# Changing an antibody Fv step by step against a SnoaL-like domain-containing protein

The target, a SnoaL-like domain-containing protein: MNPNEDLITAAYAAFNARNLPAVLATLHPQVRWSRAWEGDYATGHEEVRQYWQRQWQELDPHVEPTRIRELADGRLEVAVHQVVRDKQGNLLFEGPVKHLYTIREGLLQQLDIEQG

The starting Fv, with its heavy chain (HC) and light chain (LC) each numbered sequentially: VH: EVQLVESGGGLVQPGGSLRLSCAASGFILKNDVMNWVRQAPGKGLEWVGEIRYTPDGPTTHYAESVKGRFTISRDDSKNSLYLQMNSLKTEDTAVYYCARLEMEPDGFGFRSLGLDPWGQGTTVTVSS VL: DIVMTQTPLSLSVTPGQPASISCKSSQSVGKFLGMIFLNWVLQKPGQSPQRLIYEASKRASGVPDRFSGSGSGTDFTLKISRVEAEDVGVYYCMQDYRLPTFGQGTKLEIK

A model of the two together, with the target as the first chain:
Amino acid sequence: MNPNEDLITAAYAAFNARNLPAVLATLHPQVRWSRAWEGDYATGHEEVRQYWQRQWQELDPHVEPTRIRELADGRLEVAVHQVVRDKQGNLLFEGPVKHLYTIREGLLQQLDIEQG
Amino acid sequence: EVQLVESGGGLVQPGGSLRLSCAASGFILKNDVMNWVRQAPGKGLEWVGEIRYTPDGPTTHYAESVKGRFTISRDDSKNSLYLQMNSLKTEDTAVYYCARLEMEPDGFGFRSLGLDPWGQGTTVTVSS
Amino acid sequence: DIVMTQTPLSLSVTPGQPASISCKSSQSVGKFLGMIFLNWVLQKPGQSPQRLIYEASKRASGVPDRFSGSGSGTDFTLKISRVEAEDVGVYYCMQDYRLPTFGQGTKLEIK
């Protein structure tokens, strides 16, 4: 059993379920969550919560991890099948994505996104 | 360099069929949303349809004007996109372009960067 | 379908003078969090279309800085600060939020 893989799997499951308390519990208090639209990071639980809630007003994302591996620099790479629909169910985006996680103190401390 | 090349255009009678091809180089076509766009003589650009990746196989969507008559497919081994056109009408006369919709993931969302690249186009003429 | 409406449909400009093209969408394509699904495409005479502006205001690689895009929601503008002879062609706005649709095109000519 790999606790980092369990942590990551739990985070995606909680996000897909819109279970805010459960997904925030996987994040380090000083988390840095990539916001590529803004070119910066949402930092800390409150900013991440607000970012996701604003996103969910317009979008219905679903993120399914398919493979987790450790990189040479110690980060965890997650291969993800990502599906984004609007609130009417129309498909906007579907494809493979790579998420890169930095783990600190047993929690997800930073998310970065790598293009395939 | 990223490039798209269409072929297969020609003259066909109303009610006929034609198959267009689009060969991609410099990127893996399977991983991108691919589009057909057409331009009737002296007219503007009209979206025809798309094909998307999915783990359960590709999915397609079509403009109402061609739905039921046109089919988009791809051959991943040849890195090629196809447009099968059946029951052709004179109003289908156009230059047909393939184009990639460039998309990037963004957090758990996405970015859409428009159509790039475009192919050179292939001409379809539907005439008696 | 999202209908894209361009004005003017034709534009004749003296070299060195500015040009401005308007595009209006039937639904918002300037979404939350700064997401903007509005593009400008240029088709020069005898050529294939090419990407000019994406995300309303971002220039594609190789596009001169005399081209600028702006707008949000349903109202968008393409400006050329100083028109050059090489700018001749048809300019299309296009939304790529869902199932791309194009404006009618604006033909730019040199006077």

All structures were predicted, and each effect came from comparing modelled interfaces rather than from measurement.

## Step 1: HC glycine 109 to threonine

HC Gly109, in CDR-H3, formed a backbone hydrogen bond with target Gln82. Threonine was predicted to boost binding, and this variant became the incumbent, the design on which further changes were made. It kept the bond and added packing against target Gln55 and Leu59, probably filling space that glycine had left empty.

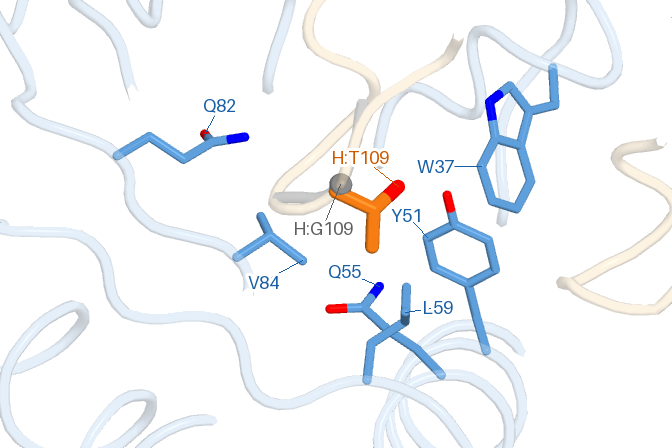
HC glycine 109 (gray) to threonine (orange), with target residues including Gln55, Leu59 and Gln82 in blue. The close-ups each come from a single predicted structure, whose polar contacts are dashed; the text goes by what most predictions agree on, which may be fewer bonds.

## Step 2: HC aspartate 106 to tryptophan, LC phenylalanine 32 to histidine

In CDR-H3, HC Asp106 hydrogen-bonded to the target backbone at Ala36 and Trp37. LC Phe32, in CDR-L1, lay against target Glu58 and Leu59. The modelled interaction got far weaker, and the incumbent stayed. The variant could not be placed reliably. A bulky indole may have disrupted the aspartate's bonds, though either change could have been responsible.

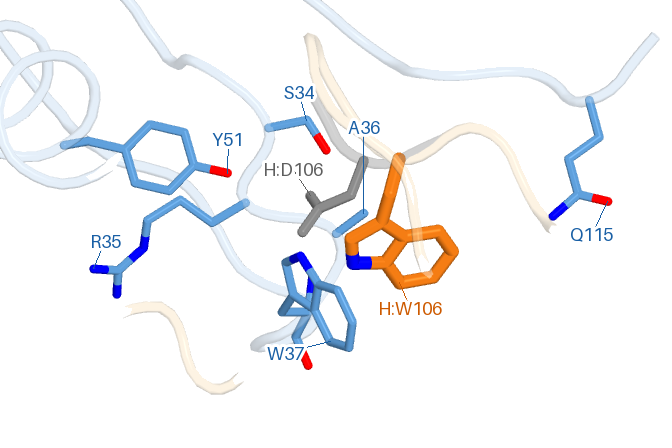
HC aspartate 106 to tryptophan, beside target Arg35, Ala36 and Trp37.

## Step 3: HC threonine 109 to serine, LC tyrosine 97 to valine

HC Thr109 touched target Gln55 and Leu59, while LC Tyr97 in CDR-L3 rested on target Leu92. Predicted binding was essentially unchanged, and the pair was not adopted. Serine kept only the backbone bond to target Gln82, and valine hardly reached Leu92. A new contact between LC Phe32 and target Asp86 may have offset these losses.

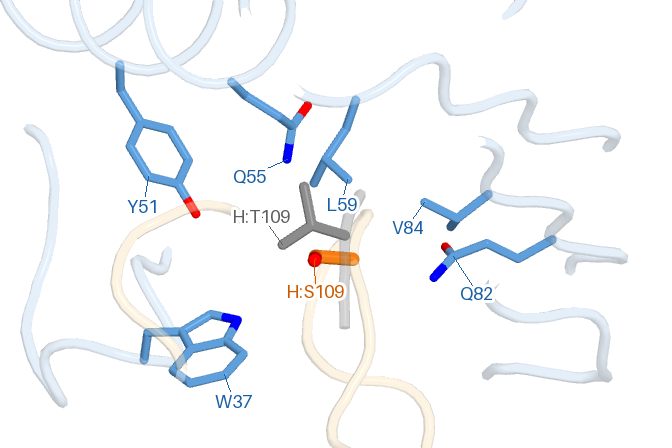
HC threonine 109 to serine, near target Gln55, Leu59 and Gln82.

## Step 4: HC asparagine 31 to tyrosine, LC phenylalanine 32 to lysine

HC Asn31, in CDR-H1, only grazed target Pro96, and LC Phe32 contacted target Glu58 and Leu59. The variant was predicted to bind more tightly and became the incumbent. Tyrosine settled against Pro96, as aromatic rings often do with proline. LC Lys32 made little contact, but neighboring LC Lys31 gained a salt bridge to Glu58. Either site could have supplied the benefit.

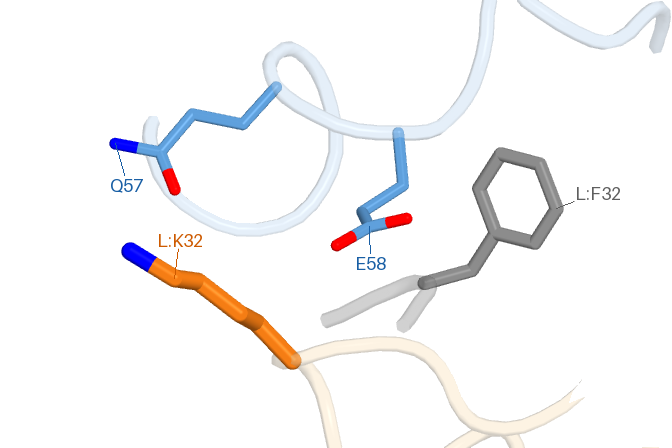
LC phenylalanine 32 to lysine, by target Gln57 and Glu58, with the old binder laid onto the new pose.

## Step 5: HC threonine 54 to aspartate, HC threonine 109 to glycine

HC Thr54, in CDR-H2, leaned on target Glu94, and HC Thr109 on target Gln55 and Leu59. The predicted effect was strongly negative, so both threonines stayed. Aspartate brought a negative charge close to Glu94, and glycine gave up the packing gained in step 1. Repulsion and lost contact plausibly both contributed.

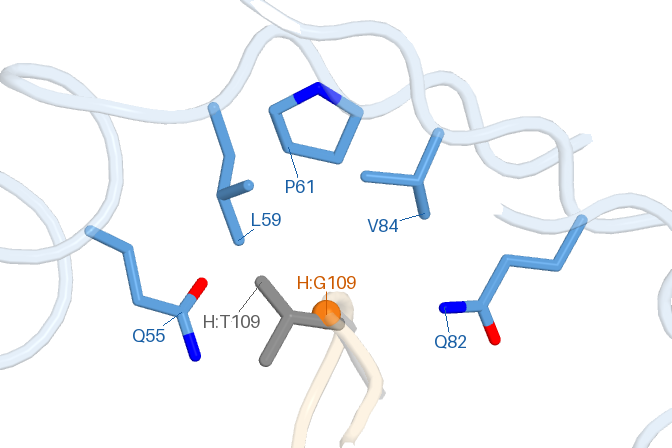
HC threonine 109 to glycine, with target Gln55, Leu59 and Gln82.

## Step 6: HC arginine 52 to phenylalanine, HC aspartate 106 to histidine

HC Arg52, in CDR-H2, touched target Leu91 and hydrogen-bonded to the backbone of Leu92. HC Asp106 bonded to target Tyr51 and the Ala36 backbone. Together the changes were predicted to diminish binding greatly and were dropped. No dependable bound arrangement emerged, perhaps because neither ring could reproduce the original hydrogen bonds.

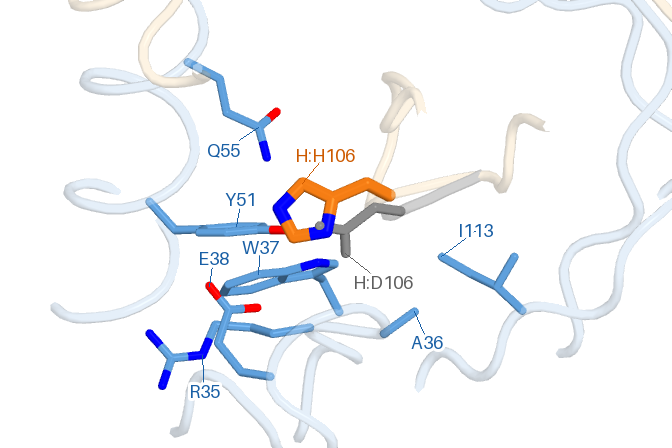
HC aspartate 106 to histidine, near target Ala36, Trp37 and Tyr51.

## Step 7: HC arginine 52 to phenylalanine, LC leucine 33 to isoleucine

The same change at HC Arg52, beside target Leu91 and Leu92, was paired with one at LC Leu33, which lay along target Arg54 and Gln55 in a helix. This variant was predicted to bind far more weakly than the incumbent. Its placement was too uncertain for contacts to show which change mattered.

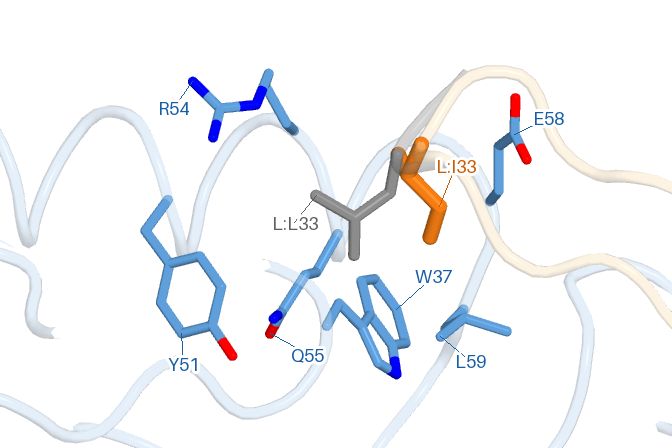
LC leucine 33 to isoleucine, alongside target Tyr51, Arg54 and Gln55.

## Step 8: LC lysine 31 to serine

LC Lys31, in CDR-L1, packed against target Glu58 and formed a salt bridge with it. With serine, the modelled interaction got much weaker, so lysine remained. There was no trustworthy pose to inspect, but a short, neutral side chain presumably lacked the reach and charge to engage the glutamate.

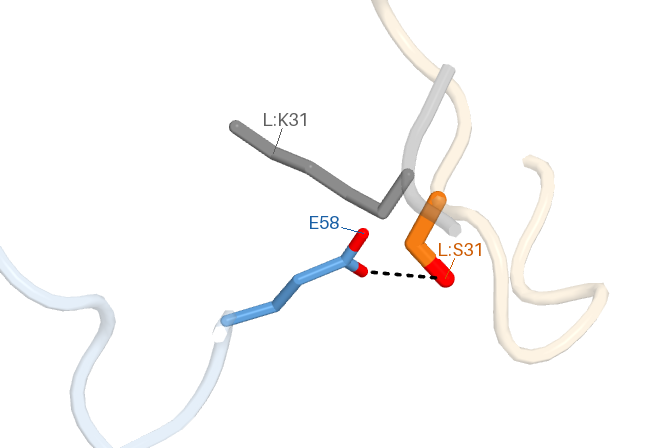
LC lysine 31 to serine, opposite target Glu58.

## Step 9: HC arginine 52 to tyrosine

HC Arg52, with its contacts to target Leu91 and Leu92, was now changed alone. Tyrosine had a large negative predicted effect, and the incumbent held. Once more the binder had no well-defined position. Every variant with an aromatic ring here had fared similarly, suggesting that the site favored arginine's flexibility or charge.

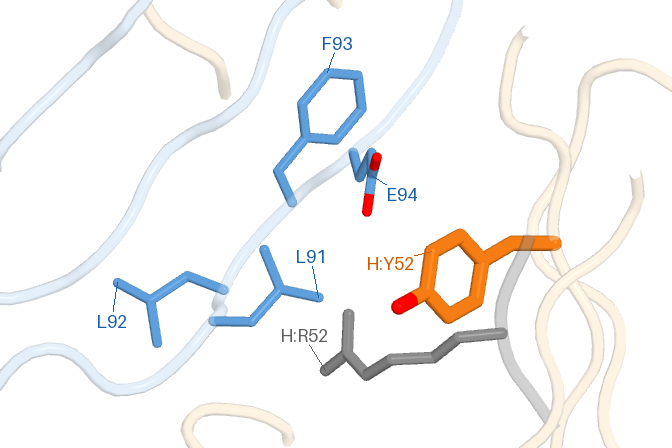
HC arginine 52 to tyrosine, next to target Leu91, Leu92 and Glu94.

## Step 10: HC glutamate 104 to tyrosine, HC glycine 107 to alanine

Within CDR-H3, HC Glu104 had no consistent target contact, and HC Gly107 only brushed target Ser34, Gln82, His99 and Ile113. The pair was predicted to boost binding greatly and entered the incumbent.

Tyrosine reached target Gln115, and alanine's methyl group met target Trp33 and Ile113. Added packing at two underused positions probably explained the gain, although their shares were unknown. HC Arg52 lost its hydrogen bond and LC Lys31 its salt bridge, so those bonds alone may not explain the earlier sensitivity of these residues.

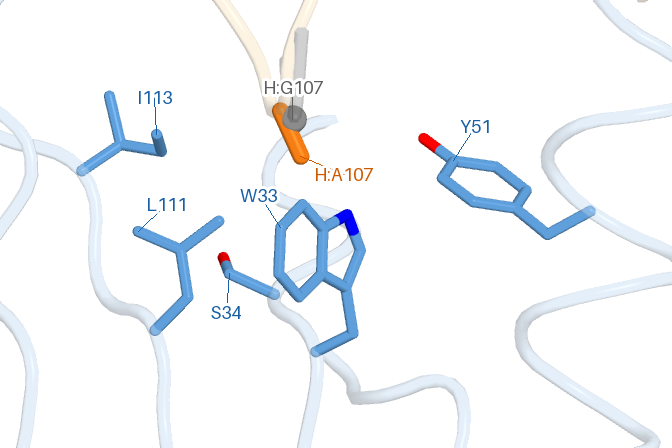
HC glycine 107 to alanine, among target Trp33, Ser34 and Ile113.

## Step 11: HC methionine 103 to leucine, HC phenylalanine 108 to glutamate

In the same loop, HC Met103 touched target Phe93, and HC Phe108 occupied a pocket lined by target Tyr12, Phe15, Trp33, Val63 and His99. The predicted effect was about neutral, leaving the incumbent in place. Leucine preserved the Phe93 contact. Glutamate hydrogen-bonded to target Trp33, Tyr51 and Gln55, which may have compensated for losing the ring: an aromatic pocket can offer polar partners too.

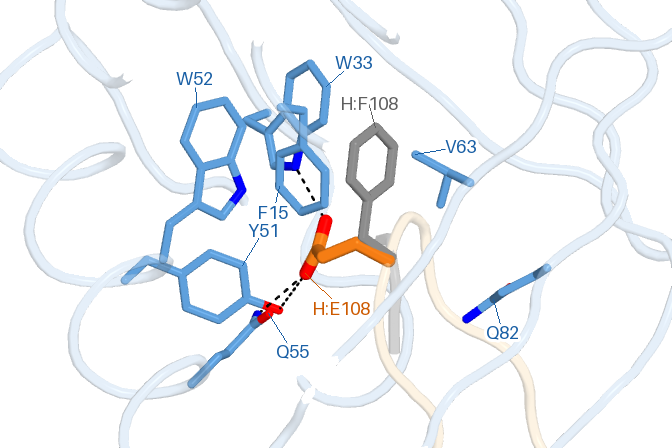
HC phenylalanine 108 to glutamate, amid target Phe15, Trp33, Tyr51 and Gln55.

## Step 12: HC tyrosine 31 to asparagine, HC alanine 107 to glycine

HC Tyr31 rested on target Pro96, and HC Ala107 on target Trp33 and Ile113. Restoring both starting residues made the modelled interaction far weaker, and neither was kept. Asparagine scarcely touched Pro96, while glycine traded its packing for a backbone bond to target His99. The lost packing likely mattered at one or both sites.

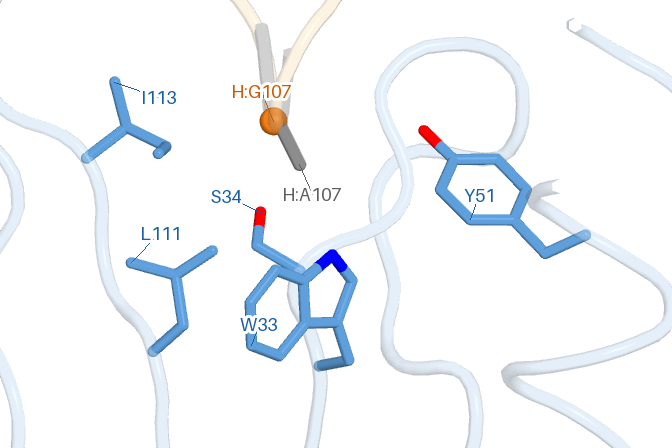
HC alanine 107 to glycine, near target Trp33 and Ile113.

## Step 13: HC tyrosine 53 to arginine

HC Tyr53, in CDR-H2, covered target Gly95 and Pro96. The arginine variant was predicted to bind more weakly and was set aside. Arginine made only glancing contact with target Leu91 and Glu94, and new contacts from CDR-H1 apparently did not compensate. A flat ring seemed better suited to this stretch of strand.

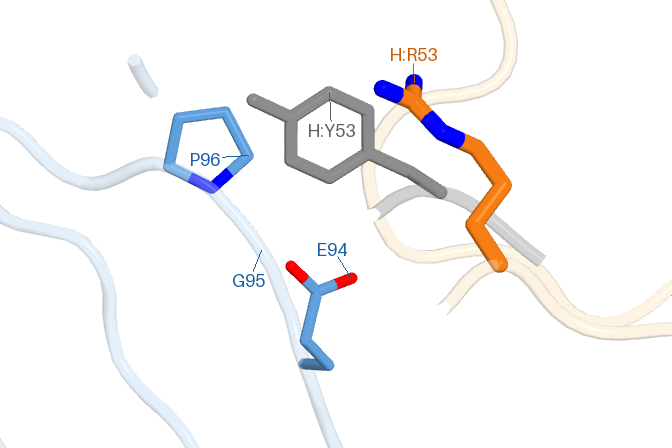
HC tyrosine 53 to arginine, by target Glu94, Gly95 and Pro96.

## Step 14: HC tyrosine 104 to arginine, HC phenylalanine 108 to methionine

HC Tyr104 contacted target Gln115, and HC Phe108 sat in its aromatic pocket. These changes were predicted to diminish binding, so the incumbent stayed. Arginine found no stable partner, whereas methionine touched the same residues as phenylalanine. That pointed toward the loss of tyrosine, although a poorer methionine fit could not be excluded.

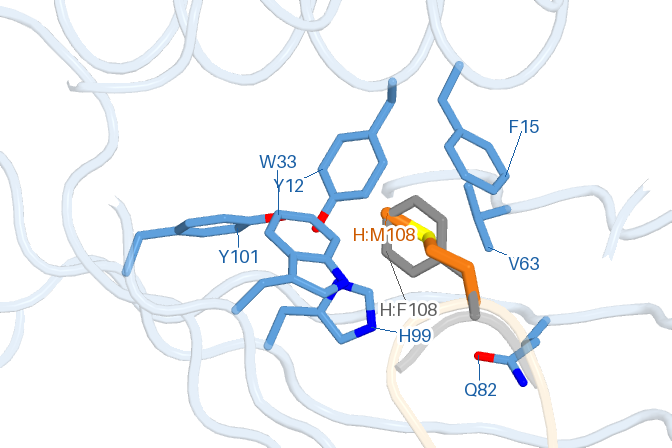
HC phenylalanine 108 to methionine, among target Tyr12, Phe15, Trp33, Val63 and His99.

## Step 15: HC alanine 107 to aspartate, LC glutamate 55 to leucine

HC Ala107 touched target Trp33 and Ile113, while LC Glu55, in CDR-L2, made no lasting contact. The modelled interaction got stronger, and both changes joined the incumbent.

Aspartate hydrogen-bonded to target Trp33, Tyr51, Trp52 and Gln55, largely the donors that glutamate had reached in step 11. Leucine packed against target Trp37, and HC Phe108 gained contact with target Trp52 and Pro61. Both the polar network and the added hydrophobic contact could have helped.

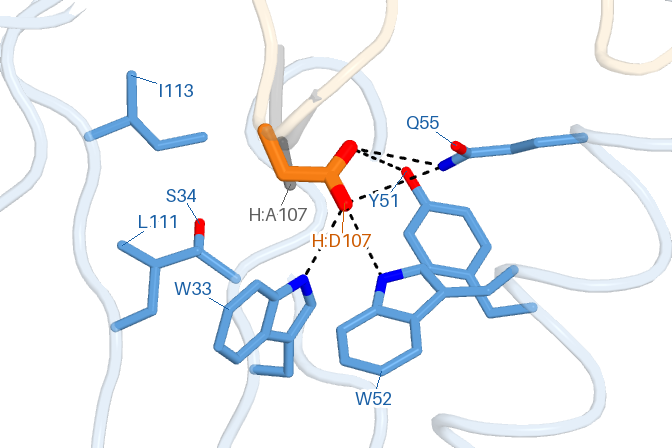
HC alanine 107 to aspartate, with target Trp33, Tyr51, Trp52 and Gln55.

## Step 16: HC proline 105 to isoleucine, LC tyrosine 97 to methionine

HC Pro105, in CDR-H3, lay against target Phe93 and Val97. LC Tyr97 touched target Leu92 and hydrogen-bonded to target Asp86. The predicted effect was negative, and the pair was dropped. Isoleucine kept proline's contacts, but methionine lost the hydrogen bond and most of the packing. That loss, or a looser loop without proline, may have been the cause.

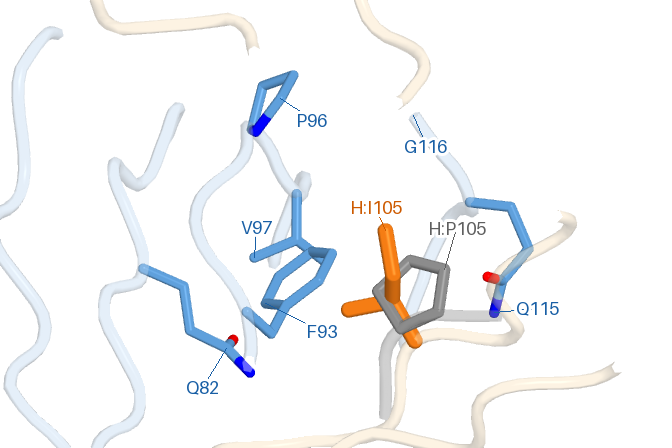
HC proline 105 to isoleucine, near target Phe93, Val97 and Gln115.

## The resulting design and what the target favored

The incumbent from step 15 was the best overall, predicted to bind far more tightly than the start. Its new residues were HC Tyr31, Tyr104, Asp107 and Thr109, and LC Lys32 and Leu55.

Its sequence: VH: EVQLVESGGGLVQPGGSLRLSCAASGFILKYDVMNWVRQAPGKGLEWVGEIRYTPDGPTTHYAESVKGRFTISRDDSKNSLYLQMNSLKTEDTAVYYCARLEMYPDDFTFRSLGLDPWGQGTTVTVSS VL: DIVMTQTPLSLSVTPGQPASISCKSSQSVGKKLGMIFLNWVLQKPGQSPQRLIYLASKRASGVPDRFSGSGSGTDFTLKISRVEAEDVGVYYCMQDYRLPTFGQGTKLEIK

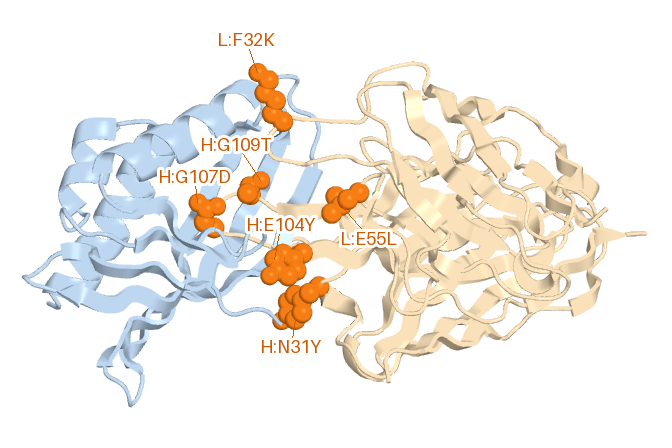
The final complex, with the target pale blue, the binder pale orange and side chains that differ from the start as orange spheres.

The predictions favored an interface carried by CDR-H3, mixing polar and nonpolar side chains. HC Asp107 offered a carboxylate to the target's cluster of hydrogen-bond donors, HC Phe108 filled the aromatic pocket, and a small side chain at HC 109, notably threonine, did better than glycine. Around this core, the preferred designs had aromatic rings at HC 31 and 53 over target Pro96, tyrosine at HC 104 and LC 97, leucine at LC 55 against target Trp37, and lysine at LC 31 facing target Glu58.

Single changes argued against tyrosine at HC 52, arginine at HC 53 and serine at LC 31. With less certainty, paired changes argued against bulky rings in place of HC Asp106, arginine at HC 104, and a negative charge at HC 54 beside target Glu94.